The target was a reverse transcriptase zinc-binding domain-containing protein from Solanoideae.

Target sequence: MVHWFSNGVYLLTANEEYSVTQSYNALIGRHERMQEADLVWNSIMMPRHRFIVWLAYQNRLLTKERLQRLNMLAGDEKCNLCVNDQVETQQYLFADCTWTRGVQQALARWSGISFQRQTVKQTLQWLKRRNWKKFHKEVETAIFGALIYHTWKARNWKILRNLIIQAEEVGNQIQKEVKERIESQMSTLQN

Starting minibinder sequence: DKEVIKELFAKLLILVQDGGPDDEELRKELIEALKKEMGLDEKSAEELVDKLMEKAKKVVKELQ

This is the structural model for those sequences.
Amino acid sequence: MVHWFSNGVYLLTANEEYSVTQSYNALIGRHERMQEADLVWNSIMMPRHRFIVWLAYQNRLLTKERLQRLNMLAGDEKCNLCVNDQVETQQYLFADCTWTRGVQQALARWSGISFQRQTVKQTLQWLKRRNWKKFHKEVETAIFGALIYHTWKARNWKILRNLIIQAEEVGNQIQKEVKERIESQMSTLQN
Amino acid sequence: DKEVIKELFAKLLILVQDGGPDDEELRKELIEALKKEMGLDEKSAEELVDKLMEKAKKVVKELQ
Repeated sequence: MVHWFSNGVYLLTANEEYSVTQSYNALIGRHERMQEADLVWNSIMMPRHRFIVWLAYQNRLLTKERLQRLNMLAGDEKCNLCVNDQVETQQYLFADCTWTRGVQQALARWSGISFQRQTVKQTLQWLKRRNWKKFHKEVETAIFGALIYHTWKARNWKILRNLIIQAEEVGNQIQKEVKERIESQMSTLQN
Repeated sequence: DKEVIKELFAKLLILVQDGGPDDEELRKELIEALKKEMGLDEKSAEELVDKLMEKAKKVVKELQ
């Protein structure tokens, strides 16, 4: 939990943003262009969330299914966040897993939307097509980015620490984090 | 032995892609697991973890 909730990580945002941007720049020439880049490169989305979203868009996250294909998996291929004995594909983890759907349900009360059982790319395309004001679209896109990021962190935490983070707690953390991000971006005008 | 190394390396790949800050507690856990499962002294276990971490960083960079 300390890793998830460390204010030190948040307070290092400037250095973290530089490191994430450097990693992204090193990778973009090796991959197909993201057509939804304008949507994802908004000031409300945190750089560390954006990087994970971009990796997911490119199918480059090290899911258990991908590690198995690379002959690098130890243990079974099953999703660790739920009890449904389903292979941890990227699609299952982010859209179909009952734990992940619990996070989405917790968020829906605050965000006003429920993301469909779609790929990361399809969800970004759906967000791009909303007839919403720019700020609203940016906020909802940032919420989606946080969902992807925190689902990935929870999955990693379960594997590395054998600890389960409750889906409702993750939903509450996402809401808090996005609110703080909005406030931080408004305050950057102090110079 | 090979299975212990494979399991450790898989966890290191996940840790590297996770991108979190230095997790000294997890590093110590991995060192202790190597001492227990492979009978290594602390210095040898530390060197192995650090060597595998460097390899994991290169592999993740190539896989991304």

All structures and binding effects described here were computed, and none were measured.

The first mutant, Q64L, scored far below the starting design. The binder's C-terminal glutamine had rested against target L27 and L55. Leucine kept L27 and added a backbone hydrogen bond to target R30, but lost L55. The binder also shifted, separating its I14 from target L160 and its L63 from target L62, so the cost probably extended beyond the terminus.

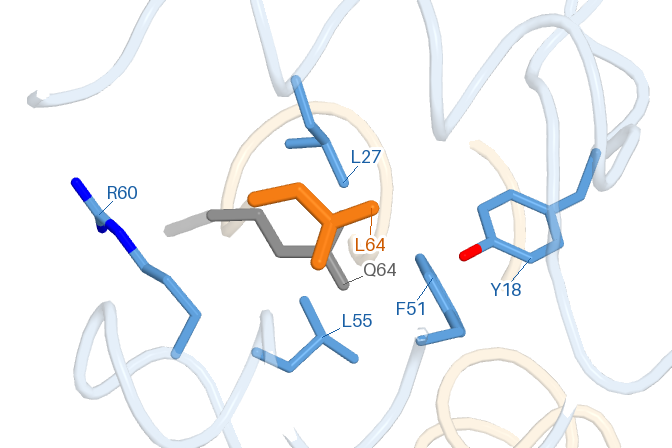
Q64L is shown near target L27, F51 and L55, with the old side chain gray, the new one orange and target residues blue. In every panel, a dashed line is a polar contact in that particular model; the text counts only contacts that most of the models share.

With K11F, predicted binding was greatly reduced. The lysine, in the binder's first helix, had lain against target L160. The mutant could not be placed reliably, leaving the cause uncertain, though lysine's flexible chain may fit this spot better than a rigid ring.

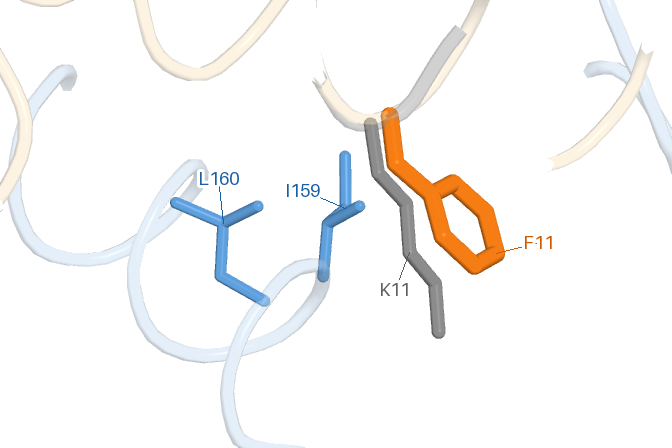
K11F is overlaid on the earlier pose beside target I159 and L160.

Combining G20W, L26W and Q64W made a much poorer predicted binder. Binder W20, in a loop, found no stable partner, while W26 reached target L160 and R161, and W64 exchanged target L55 for Y10 and F51. The binder moved, and its D18 lost a salt bridge to target K153. The added aromatic contacts apparently did not make up for this disturbance.

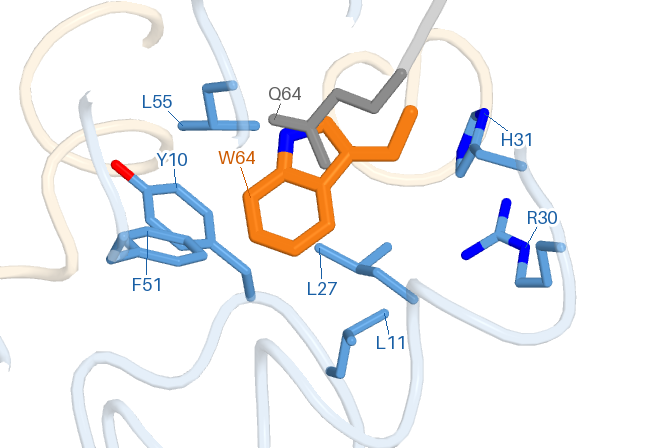
Q64W is shown among target Y10, L27, F51 and L55.

E29Y, in the second helix, underperformed the starting design in silico. A salt bridge to target R161 gave way to tyrosine packing against target L160. In the altered pose, binder K6, E7 and I14 parted from target M72, A74 and N156, respectively. Other contacts formed, but the rearrangement may have mattered more than the missing charge.

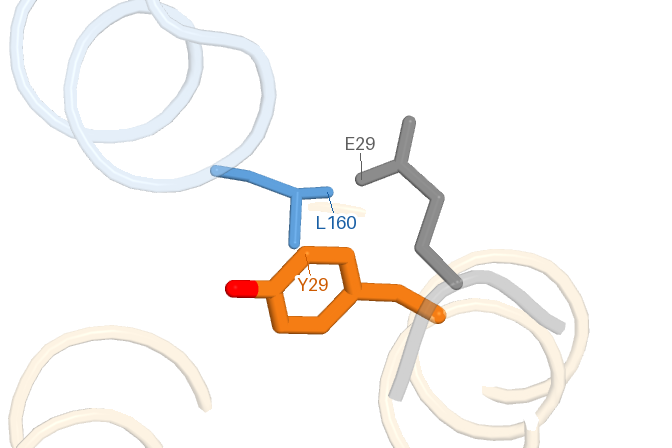
E29Y is shown beside target L160, with the old binder overlaid on the new pose.

The modelled interaction became much weaker with Q17W. In the first helix, glutamine had nestled against target L55, L61 and L62 and hydrogen-bonded to the backbone of target R60 and L62. No dependable pose emerged for the mutant. Tryptophan is bulkier and cannot reproduce an amide's paired donor and acceptor, which probably explained the loss.

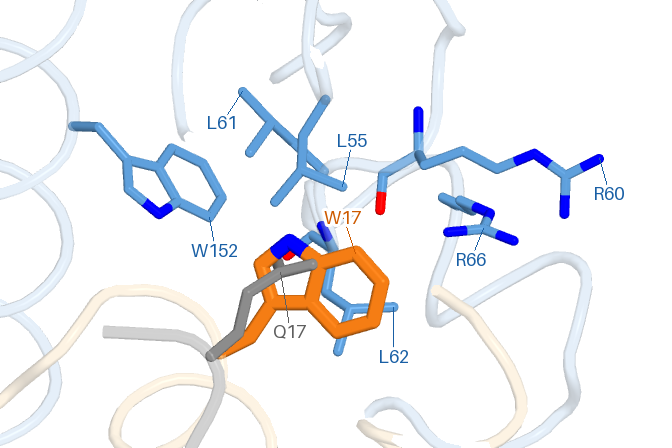
Q17W is overlaid on the earlier pose near target L55, R60, L61 and L62.

L63Q also scored far below the starting design. This leucine, at the end of the third helix, had sat against target L62 and L70. Glutamine retained L70 and hydrogen-bonded to target R60 and R66, but gave up L62, and the shifted binder lost the salt bridge between its D18 and target K153. Polar bonds seemed a poor substitute for nonpolar packing here.

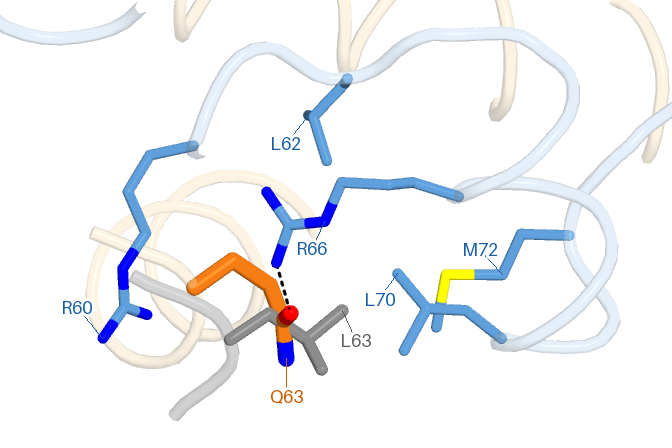
L63Q is shown with target R60, L62, R66 and L70.

The mutant carrying L13P, D23Y and E25Q was a far poorer predicted binder. Proline still touched target M72 and also met W4, but it lacks the backbone hydrogen that a helix needs. The other replacements removed salt bridges to target R161, and binder E29 lost its own as the pose changed. Helix strain and lost charge pairing were both plausible causes.

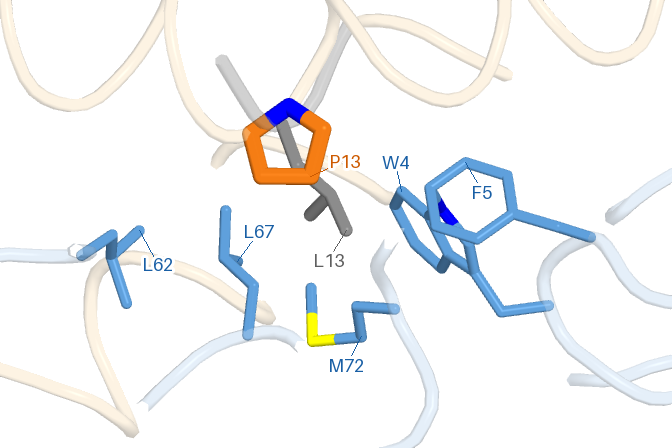
L13P is shown near target W4 and M72, with the old binder overlaid on the new pose.

Together, I14D, P21L and E29W sharply reduced predicted binding, and the model gave no trustworthy pose. Binder I14 had been surrounded by target L67, N156, I159 and L160, a largely hydrophobic site where burying aspartate would be costly. That made I14D a likely contributor, although its effect could not be separated from the other replacements.

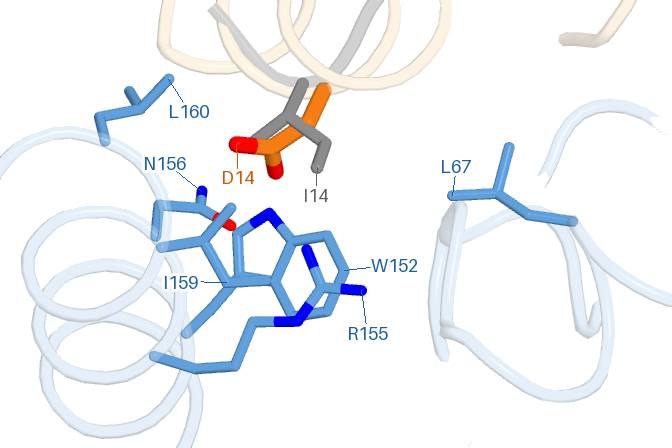
I14D is overlaid on the earlier pose among target L67, N156, I159 and L160.

L13Y, G20H and E25D jointly weakened the modelled interaction. The tyrosine kept target M72, reached target L12 and hydrogen-bonded to the backbone of target G8. Binder H20 made no lasting contact, and the shortened acid at position 25 no longer paired with target R161. As the binder moved toward target V9 and L12, its I14 left target L160, apparently an unfavorable trade.

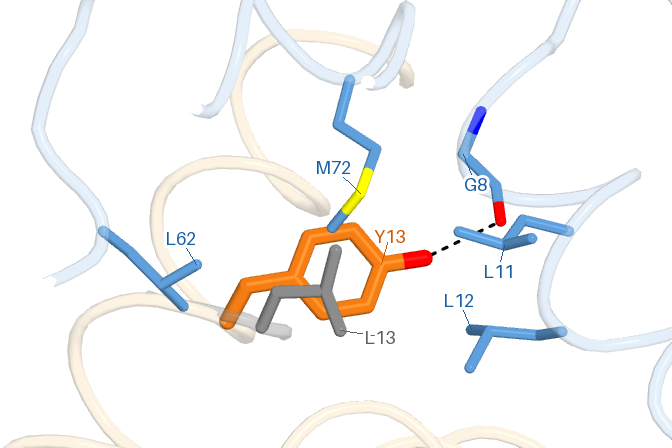
L13Y is shown with target G8, L12 and M72, with the old binder overlaid on the new pose.

A mutant with K11E, E25G and E62R fell far below the starting design in silico. The original residues had contacted target L160, R161 and R30, respectively, but the new pose was too uncertain to interpret. Charge reversals and a helix-destabilizing glycine offered several possible explanations.

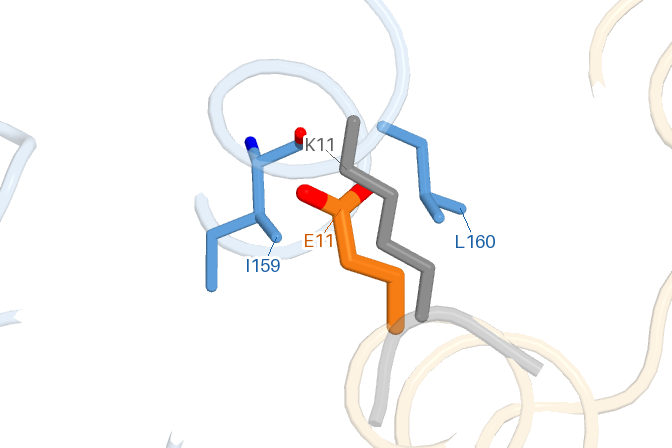
K11E is overlaid on the earlier pose next to target I159 and L160.

Predicted binding dropped steeply with K6M, E7K and L26V. Binder position 6 let go of target M72, position 7 now only grazed target A74, and the shorter valine no longer held target L160. Nothing new offset these losses, suggesting that such peripheral packing mattered collectively.

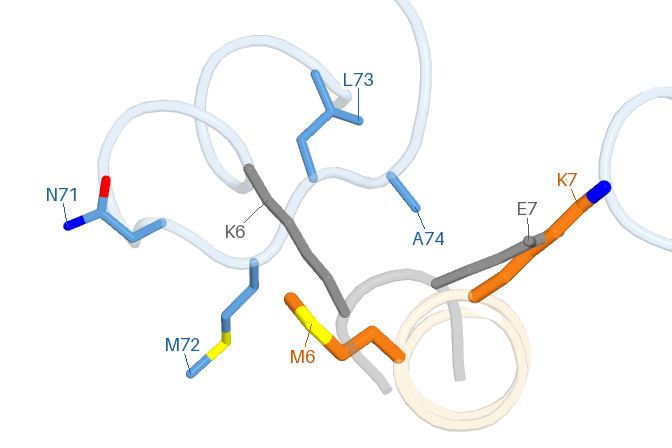
K6M and E7K are shown beside target M72 and A74.

The combination of I14M, L15S and G20A scored below the starting design. Methionine kept target L67 and I159 and gained K64, L73 and a backbone hydrogen bond to R155, but left N156 and L160. Serine touched those last residues, while alanine had no steady partner. The binder shifted and its D18 stopped packing against target K153, so the first helix may have been seated less well.

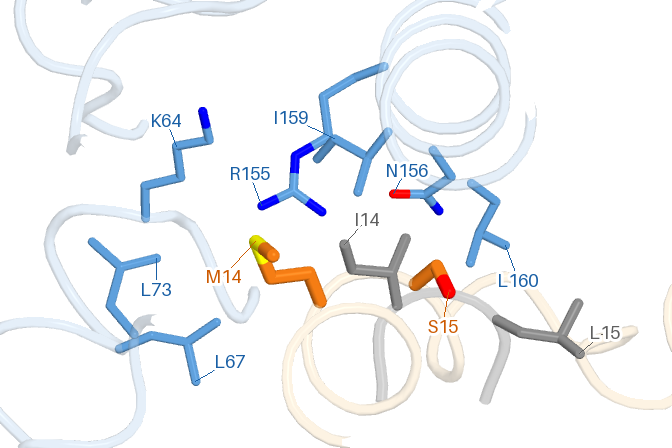
I14M and L15S are shown near target L67, N156, I159 and L160, with the old binder overlaid on the new pose.

With E29N, K57E and E62K, predicted binding was improved, and this mutant replaced the starting design as the current lead. Binder N29 gave up the salt bridge to target R161, position 57 remained without a steady contact, and K62 kept the backbone hydrogen bond to target R30. The pose shifted, but these contacts did not explain the gain. The salt bridge from position 29 was evidently dispensable in this combination.

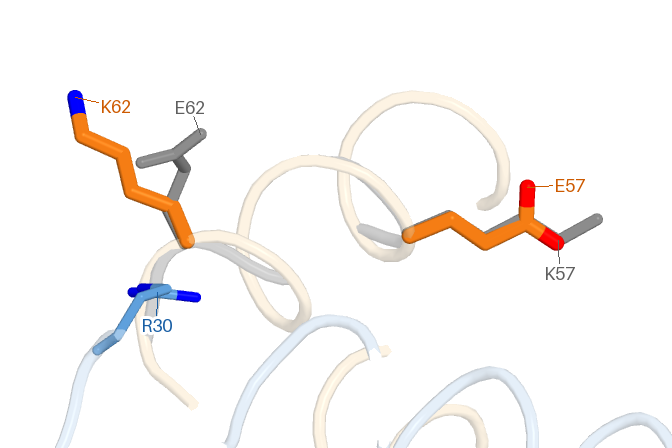
E62K and K57E are shown with target R30.

Adding L15P, Q17M and P21Q to the current lead made the modelled interaction far weaker, with no credible pose. Binder L15 had covered target L160, and proline there could distort the first helix. Methionine could not supply Q17's hydrogen bonds to the backbone of target R60 and L62. This agreed with Q17W, although no replacement was tested alone here.

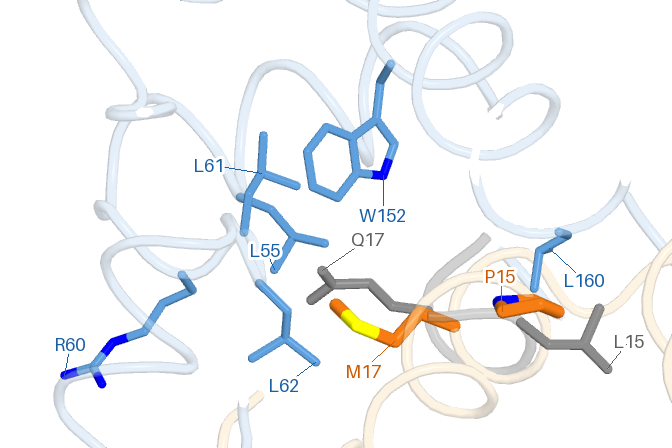
Q17M and L15P are overlaid on the earlier pose near target R60, L62 and L160.

A10M outperformed the current lead in silico and was carried forward. The alanine, in the first helix, had only brushed target M72 and A74, whereas methionine packed against target L67, L73 and A74. Its long, flexible side chain probably filled an underused hydrophobic space, outweighing the loss of a backbone hydrogen bond from binder D18 to target K153.

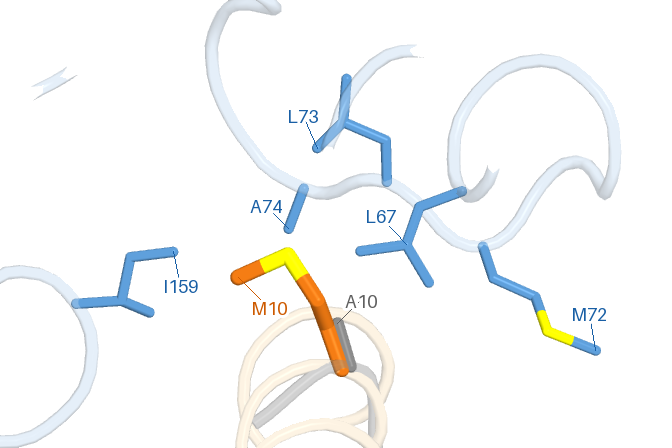
A10M is shown among target L67, M72, L73 and A74.

This last mutant was the best predicted binder overall, differing from the start by A10M, E29N, K57E and E62K.

Final sequence: DKEVIKELFMKLLILVQDGGPDDEELRKNLIEALKKEMGLDEKSAEELVDKLMEKAEKVVKKLQ

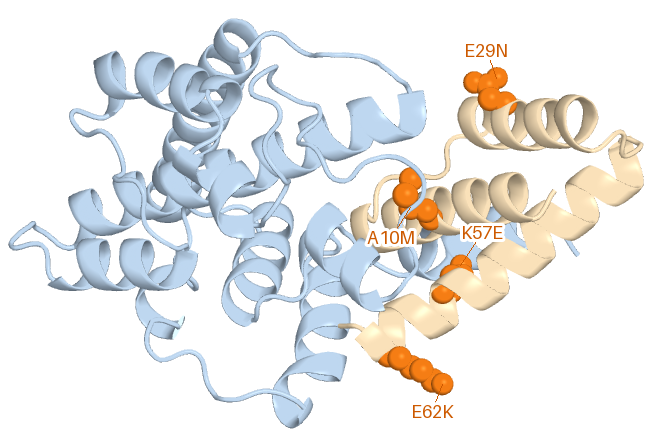
The final complex is shown with the target pale blue, the binder pale orange and the changed side chains as orange spheres.

The predictions favor a binder anchored by its first helix. Position 10 suits a long nonpolar side chain such as methionine against target L67, L73 and A74, and position 14 an isoleucine among target L67, I159 and L160. Binder Q17 supplies an amide for the backbone of target R60 and L62, while D18 pairs with target K153. Binder K11, L15 and L26 cover target L160, and D23 offers an acid to target R161. At the C-terminus, the models prefer leucine at 63 near target L70 and glutamine at 64 against target L27 and L55. The final model also surrounds target W4 with binder L12, L15, L30, V49 and M53, among others, though that patch's contribution was not isolated.

The predictions argue against large aromatics at binder positions 11, 17 and 29 and, less certainly, against prolines in the first helix or a charge at 14. New contacts were generally a poor bargain when they pulled established ones apart.